Swapping side chains on a nanobody against a DUF4258 protein

The target is a DUF4258 domain-containing protein from the Parcubacteria group.

Target sequence: MAEDLPIIFSRHALLKLEHRNLTKEMVVAVITKPSYLILAGDKFHAYRRLGKLYLKVIFVRTTNVIIVLTQHFVKKVP

Starting nanobody, numbered sequentially like the target: QVQLVESGGGLVQAGDSLRLSCAASGRTLRLPLMAWFRQAPGKEREFVAAILWISTSTYYADSVRGRFTISKDNAKNTVNLRMNSLKSEDTAIYYCAAALALRDPDKIPASDFKYWGQGTQVTVSS

Predicted structure:
Amino acid sequence: MAEDLPIIFSRHALLKLEHRNLTKEMVVAVITKPSYLILAGDKFHAYRRLGKLYLKVIFVRTTNVIIVLTQHFVKKVP
Amino acid sequence: QVQLVESGGGLVQAGDSLRLSCAASGRTLRLPLMAWFRQAPGKEREFVAAILWISTSTYYADSVRGRFTISKDNAKNTVNLRMNSLKSEDTAIYYCAAALALRDPDKIPASDFKYWGQGTQVTVSS
Repeated sequence: MAEDLPIIFSRHALLKLEHRNLTKEMVVAVITKPSYLILAGDKFHAYRRLGKLYLKVIFVRTTNVIIVLTQHFVKKVP
Repeated sequence: QVQLVESGGGLVQAGDSLRLSCAASGRTLRLPLMAWFRQAPGKEREFVAAILWISTSTYYADSVRGRFTISKDNAKNTVNLRMNSLKSEDTAIYYCAAALALRDPDKIPASDFKYWGQGTQVTVSS
């Protein structure tokens, strides 16, 4: 089985989850099974289709962890 | 930048198994999407299998689904292709490739890939 890195959330991302009524589980699904994923500079931008919208997650990867920076809904992928 | 080196090719009999490895190195060790493509004489490169470095998501061409398995080893920084039940039509040069993006999980064209290895020959005799 391939190894998965643990996913942690920045303080900013945690606040945005509560404000936007999103769950950690929704964000993890975007990271693990994206509809569209791109590495832009040192940040990953991942999108997963959820109905008519996409949930967008921006994260960074270190050697040992994935750190979620922010997440929000968008109408389309790039 | 990113260097990809394939190994494990060779001459085998139909029905045999073979394991290919792709070692990745460079400043950006792991791009989000890694894949195997192959090219038979007189044909264009065709998609075989792909894997995300971030997760366990894998993607296969219909012609190899159920026979080939793509996997990764994060500690060794490698991507592997185990090929079971090999057929003569699997004869090709196999290339490891890396892309900056997964754009469509249902269609993974060679044109999306920026980095390529030199290839390893797999020959399957009857």

Every structure and binding outcome here is a computed prediction, not a measurement.

The first step swaps binder Thr56 to Phe in CDR2 and Leu102 to Tyr in CDR3. Thr56 rests on target Ala2, and Leu102 shares a backbone hydrogen bond with target Leu37. Following these swaps, the complex shows impaired predicted binding. No reliable pose emerges, so which ring is responsible is unknown. The starting design remains the running best.

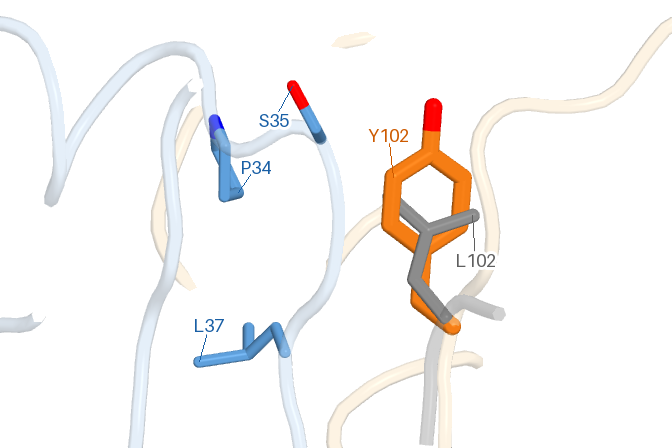
Leu102 to Tyr near target Pro34, Ser35 and Leu37, with the old side chain gray, the new one orange and target residues blue. Dashes in these pictures mark polar contacts in a single prediction; only those that persist from model to model count as bonds in the text.

The next step swaps Arg30 to Ser in CDR1 and Ile54 to Thr in CDR2. Arg30 lies near target Arg61, while Ile54 packs against target Phe44, Phe59, Arg61 and Ile66. It would seem that the pair leaves predicted affinity higher, and both swaps are kept. Ser30 meets target Leu39, which binder Pro32 releases, and Thr54 retains the phenylalanines. Removing repulsion between the arginines plausibly helps, though the swaps are not tested separately.

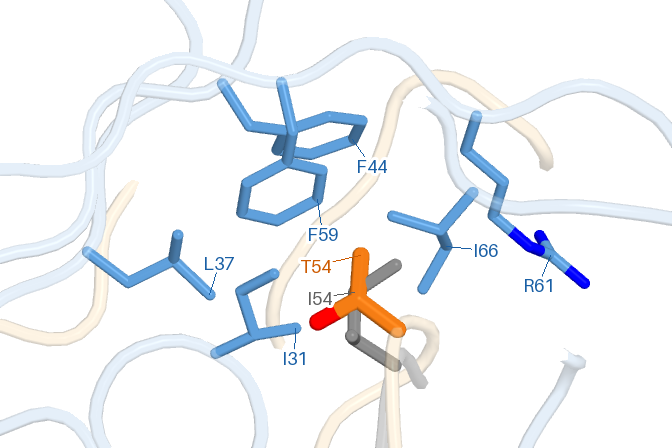
Ile54 to Thr among target Phe44, Phe59, Arg61 and Ile66.

Ser57 to Asn in CDR2 comes with Leu100 to His in CDR3. Ser57 hydrogen bonds to the backbone of target Thr32, and Leu100 pairs backbone to backbone with target Leu39. Set against the running best, the variant is predicted to be far inferior and is dropped. Both bonds survive, but binder Ser55 loses its hydrogen bond and packing with target Thr32. That indirect loss may be the cost.

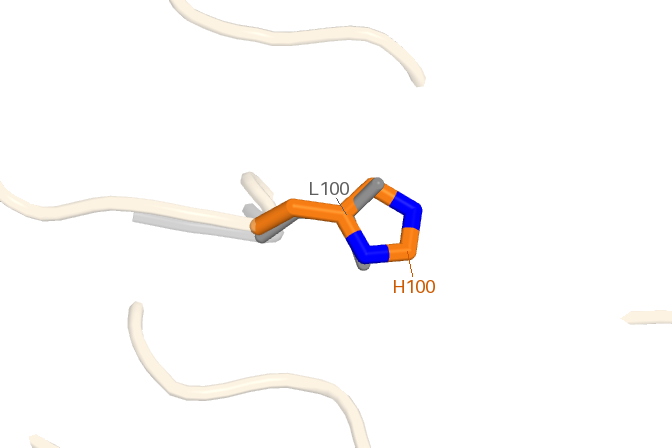
Leu100 to His, with no target residue near enough to draw.

Another step swaps Leu31 to Tyr in CDR1 and Pro105 to Thr in CDR3. Leu31 grazes target Phe44, and Pro105 sits against target Ser35. The complex shows severely impaired predicted binding, and both swaps are discarded. The model cannot place the binder with confidence. Added bulk in CDR1 or lost proline rigidity in CDR3 could be responsible.

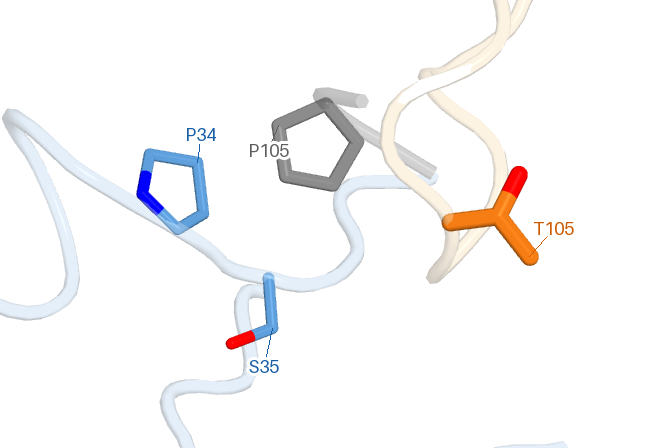
Pro105 to Thr near target Pro34 and Ser35, with the variant overlaid on the earlier pose.

Within CDR2, Leu52 to Ile joins Ser55 to Asn. Leu52 packs against target Pro34, while Ser55 nestles against target Thr32 and hydrogen bonds to its backbone. These swaps appear to leave predicted affinity much lower, and neither is kept. Ile52 still reaches the proline, but Asn55 finds no lasting partner, and binder Lys72 approaches the like-charged target Arg61. Serine's short hydroxyl side chain may suit this site better than an amide.

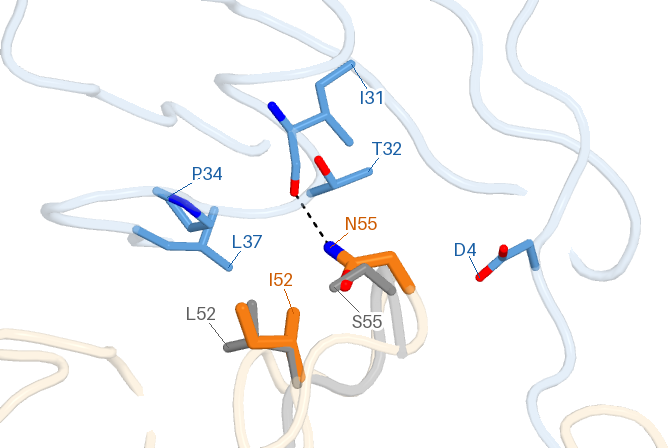
Leu52 to Ile and Ser55 to Asn near target Thr32, Pro34 and Leu37.

Next come Arg27 to Gln in CDR1 and Thr54 to His. Arg27 brushes target Leu39, and Thr54 rests on target Phe44 and Phe59. Compared with the running best, the variant is computed to be inferior and is set aside. Gln27 has no stable contact. His54 hydrogen bonds to the backbone of target Ile31 and packs against Ile31, Phe59 and Ile66, while binder Leu29 gains target Arg61 and Thr63. Leaving target Phe44, or placing a polar ring among hydrophobic residues, may outweigh these additions.

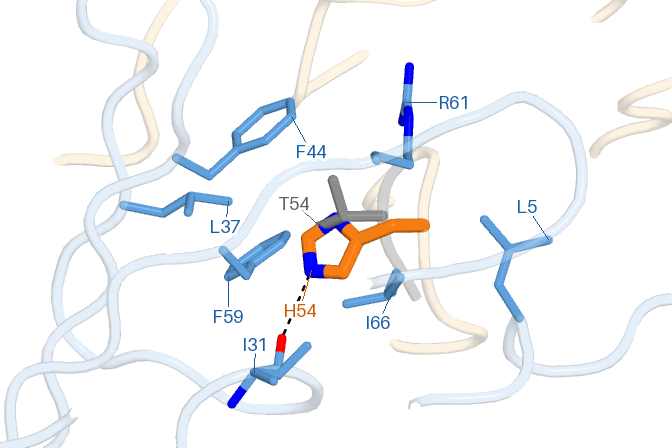
Thr54 to His among target Ile31, Phe44, Phe59 and Ile66.

The following step combines Trp53 to Tyr, Thr56 to Phe, Ala101 to Leu and Leu102 to Ile. Trp53 skims target Arg61, and Thr56 now packs against target Glu3 and Asp4, hydrogen bonding to the latter. Ala101 touches target Ile38, and Leu102 pairs with target Leu37. After these swaps, modelled binding is greatly impaired, and all are dropped. No dependable pose remains. Phenylalanine lacks threonine's hydroxyl, but any of the swaps could contribute.

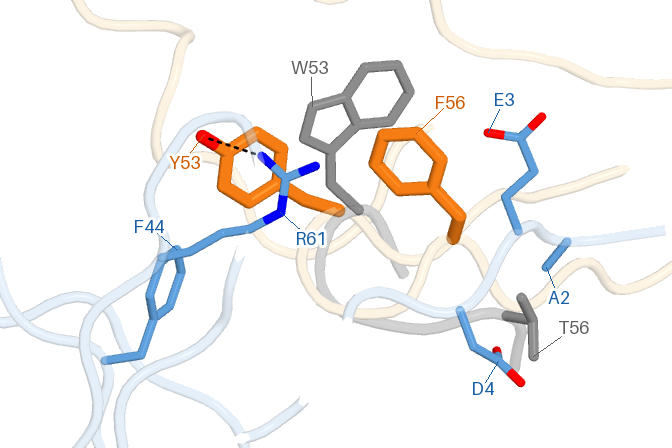
Thr56 to Phe and Trp53 to Tyr near target Glu3, Asp4, Phe44 and Arg61.

Thr56 to Tyr is then paired with Pro105 to Thr, replacing the residues that meet target Glu3 and Asp4, and target Ser35, respectively. It would seem that this leaves predicted affinity far lower, so the running best stands. Tyr56 packs against target Ala2 through Asp4 and bonds to the Glu3 backbone, but loses the side-chain hydrogen bond to Asp4. Thr105 only grazes target Pro34 and Ser35. Either loss could matter.

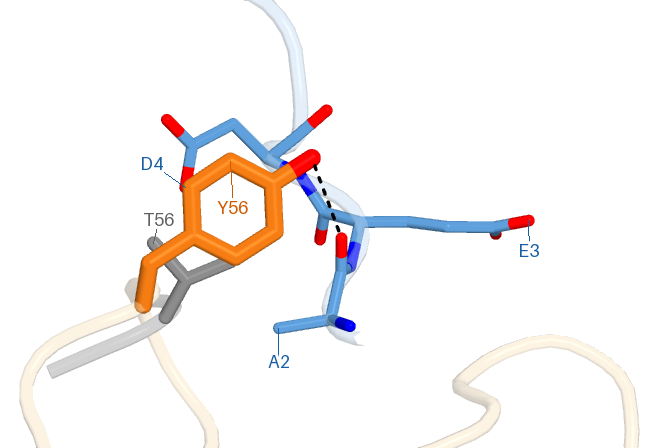
Thr56 to Tyr beside target Ala2, Glu3 and Asp4.

Leu31 to Gly accompanies Leu102 to Trp. The former leucine lightly touches target Phe44, and the latter pairs with target Leu37. Against the running best, predicted binding is inferior, and the variant is dropped. Gly31 brushes target Leu39, while Trp102 keeps the backbone bond and covers target Pro34 and Ser35. The binder shifts, bringing CDR1 onto target Ile38 and Leu39 but separating Thr54 from target Phe44, Ser57 from target Thr32 and Pro105 from target Ser35. The new packing apparently fails to compensate.

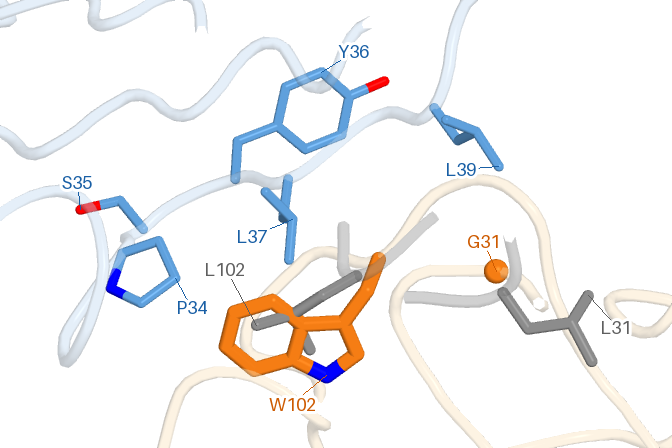
Leu102 to Trp and Leu31 to Gly near target Pro34, Ser35, Leu37 and Leu39.

The next step swaps Pro32 to Ala in CDR1 and Ser57 to Asn. Pro32 lies against target Leu37 and Phe44, and Ser57 bonds to the target Thr32 backbone. Following these swaps, the complex shows greatly improved predicted binding and becomes the running best. Ala32 keeps target Leu37, Asn57 packs against target Lys33, and binder Leu29 settles onto target Arg61 and Thr62. Removing proline may let CDR1 fit better. Asn57 also appeared in a losing variant, so its effect may depend on context.

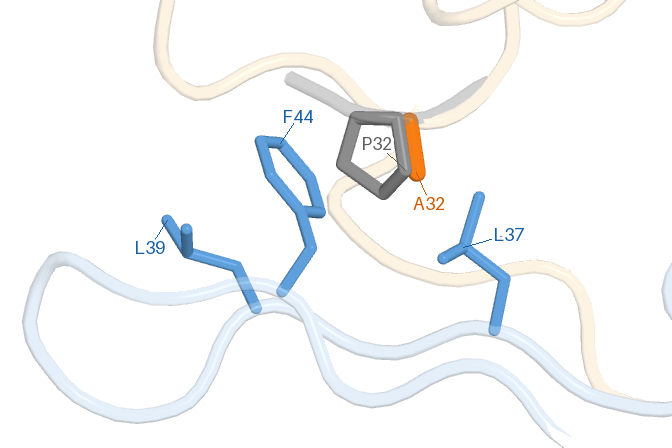
Pro32 to Ala near target Leu37, Leu39 and Phe44.

Ser30 to Asp comes with Arg103 to Gly in CDR3. Ser30 now just brushes target Leu39 and Phe44, while Arg103 packs against and hydrogen bonds to target Tyr36. The pair seems to leave expected affinity much lower and is discarded. The pose becomes uncertain. Glycine cannot supply arginine's long side chain, and aspartate may sit poorly beside hydrophobic residues.

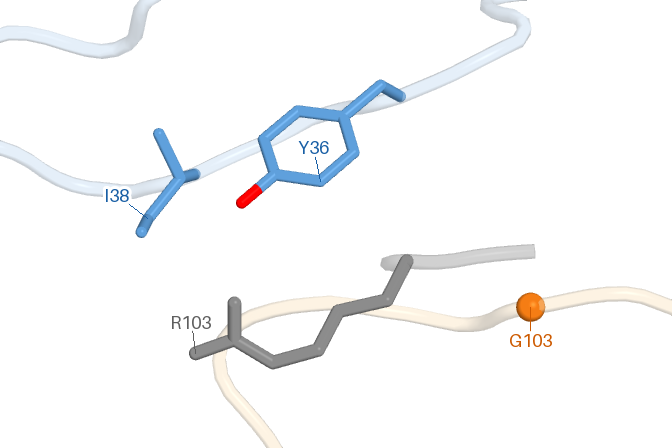
Arg103 to Gly near target Tyr36 and Ile38, with the variant overlaid on the earlier pose.

A CDR3 step combines Arg103 to Tyr, Pro109 to Arg, Ala110 to Pro and Lys114 to Asp. Only Arg103 has a steady partner, target Tyr36. Beside the running best, this variant is predicted to be far inferior and is dropped. Tyr103 packs against target Tyr36 without the hydrogen bond, and binder Thr56 loses packing with target Asp4. The other positions stay off the target. The missing bond may matter, as may an altered loop shape.

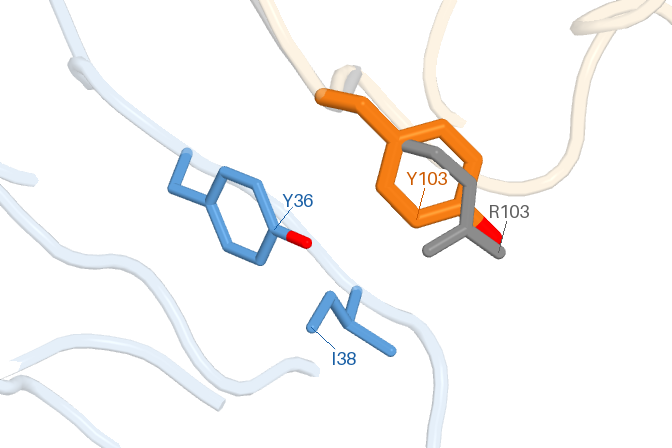
Arg103 to Tyr beside target Tyr36 and Ile38.

Next are Leu31 to Tyr, Thr54 to Ile, Ser55 to Gly and Leu102 to Gly. Leu31 grazes target Phe44, Thr54 packs against target Phe44 and Phe59, Ser55 holds target Thr32, and Leu102 pairs with target Leu37. With these swaps, computed binding is severely impaired, and none is kept. No trustworthy pose is found. The glycines may loosen the binding loops, and position 55 loses its hydroxyl.

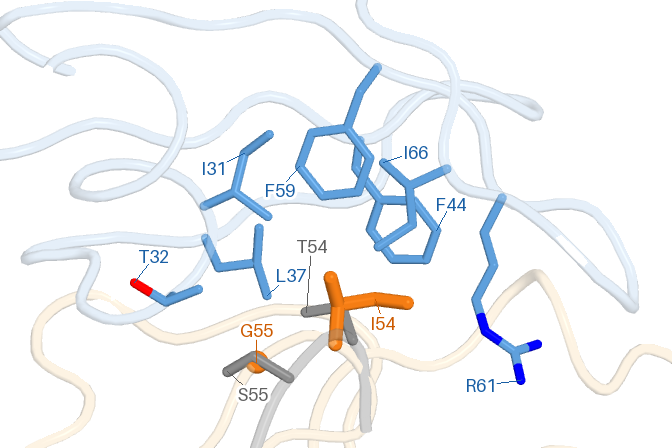
Thr54 to Ile and Ser55 to Gly near target Thr32, Phe44 and Phe59.

Another step combines Leu31 to Val, Leu52 to Met, Tyr59 to Glu in CDR2 and Arg103 to Asp. Leu31 brushes target Phe44, Leu52 packs against target Pro34, Tyr59 skims that proline, and Arg103 holds target Tyr36. These appear to leave predicted affinity far lower, and all are discarded. Without a credible pose the cause is unclear, though short, acidic aspartate is an unlikely substitute for arginine.

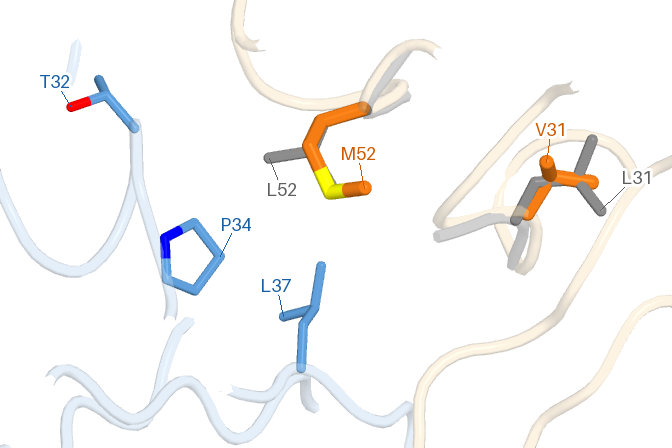
Leu52 to Met and Leu31 to Val near target Thr32, Pro34 and Leu37, with the variant overlaid on the earlier pose.

Thr54 to Ala and Ser55 to Leu replace the residues that rest on target Phe44 and Phe59 and bond to target Thr32, respectively. Set against the running best, the variant is modelled as far inferior and is dropped. Ala54 trades the phenylalanines for target Arg61. Leu55 packs against target Asp4, Ile31, Thr32 and Ile66 but loses the hydrogen bond. Binder Asn74 gains a bond to the target Glu3 backbone, while Asn57 leaves target Lys33. Broader packing apparently cannot replace the original contacts.

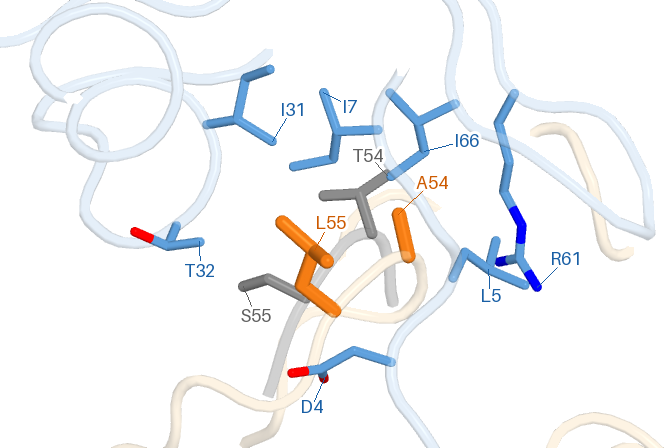
Ser55 to Leu and Thr54 to Ala near target Asp4, Ile31, Thr32, Arg61 and Ile66.

Tyr59 to Glu then accompanies Leu102 to Gln. Tyr59 lightly touches target Pro34, and Leu102 pairs with target Leu37. Following these swaps, predicted binding is greatly impaired, and the running best stands. Glu59 has no steady partner, while Gln102 keeps the backbone pairing and adds a bond to the target Pro34 backbone. These contacts do not explain so large a drop.

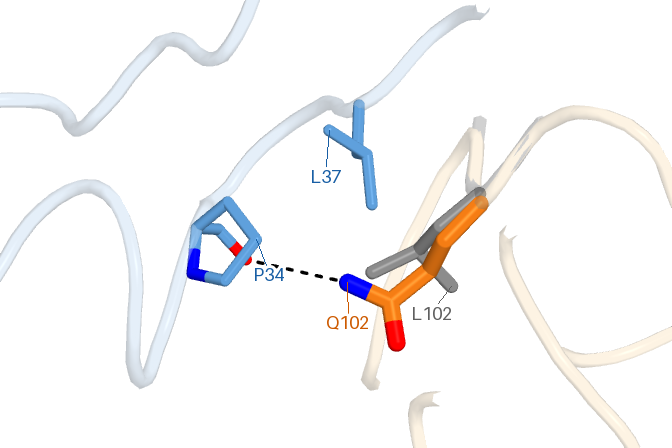
Leu102 to Gln beside target Pro34 and Leu37.

The next step swaps Ala32 to Pro and Leu33 to Val in CDR1, with Leu100 to Arg and Phe113 to Met in CDR3. Ala32 touches target Leu37, Leu100 pairs with target Leu39, and the others lack steady target contacts. It would seem that expected affinity ends up much lower, and the set is dropped. Pro32 regains target Phe44, Arg100 keeps the backbone bond, and binder Leu52 gains target Leu37, but binder Leu29 loses target Thr62. Proline may again constrain CDR1, though its effect is not isolated.

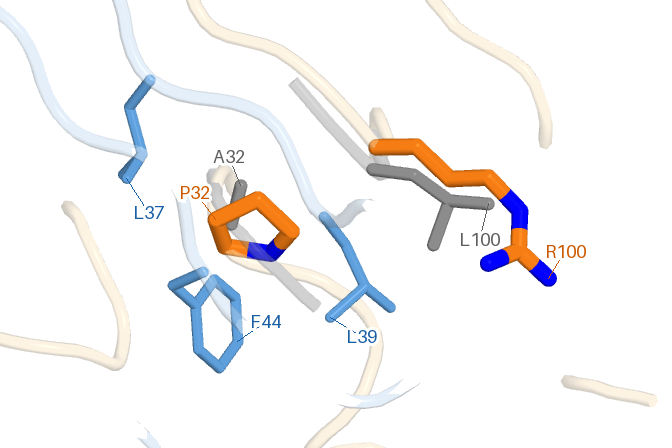
Leu100 to Arg and Ala32 to Pro near target Leu37, Leu39 and Phe44.

Met34 to Val in CDR1 comes with Leu100 to His, Lys107 to Asn and Pro109 to Arg in CDR3. Only Leu100 steadily contacts the target, through its backbone bond with Leu39. Compared with the running best, predicted binding is superior, and all the swaps are kept. His100 retains the bond and adds packing against target Leu39, while the others stay off the target. That packing may help, but His100 and Arg109 each appeared in losing variants, so the gain belongs to the combination.

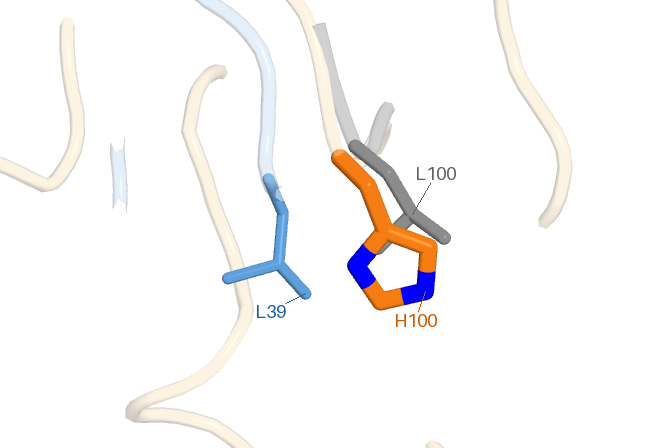
Leu100 to His beside target Leu39.

This design is the overall best, with a confidently modelled interface and predicted binding far better than at the start. It carries Ser30, Ala32, Val34, Thr54, Asn57, His100, Asn107 and Arg109.

Final sequence: QVQLVESGGGLVQAGDSLRLSCAASGRTLSLALVAWFRQAPGKEREFVAAILWTSTNTYYADSVRGRFTISKDNAKNTVNLRMNSLKSEDTAIYYCAAAHALRDPDNIRASDFKYWGQGTQVTVSS

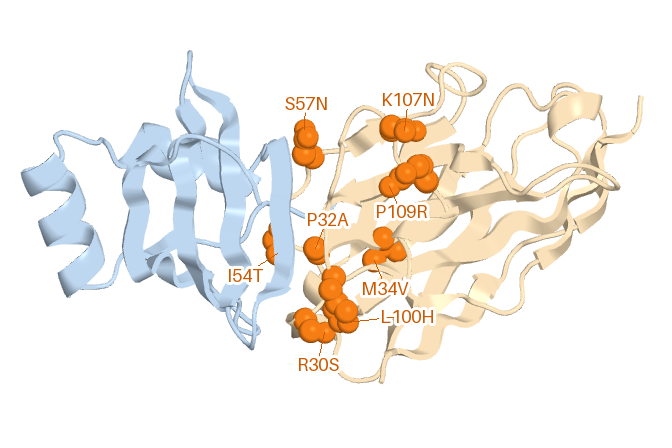
The whole final complex, with the target pale blue, the binder pale orange and side chains that differ from the start as orange spheres.

The predictions favor a CDR3 that runs along the target strand from Ser35 to Leu39. Binder His100 and Leu102 pair with the backbones of target Leu39 and Leu37, and small Ala101 touches target Ile38. Arg103 supplies both packing and a hydrogen bond at target Tyr36, and rigid Pro105 rests on target Ser35.

In CDR2, they favor hydrophobic Leu52 on target Pro34, followed closely by compact hydroxyl side chains: Thr54 on target Phe44 and Phe59, Ser55 bonded to target Thr32, and Thr56 bonded to target Asp4. Binder Asn57 packs against target Lys33, the Trp53 backbone bonds to target Arg61, and framework Lys72 and Asn74 bond to the backbone of target Ala2 and Glu3. In CDR1, they favor small residues at 30 and 32, with Leu29 against target Arg61 and Thr62.

The predictions argue against positive charge near target Arg61, aromatic rings at binder position 56, and replacing binder Leu31, Ser55, Leu102, Arg103 or Pro105. Because every swap comes with others, these preferences are inferences, and added contacts alone do not ensure better predicted binding.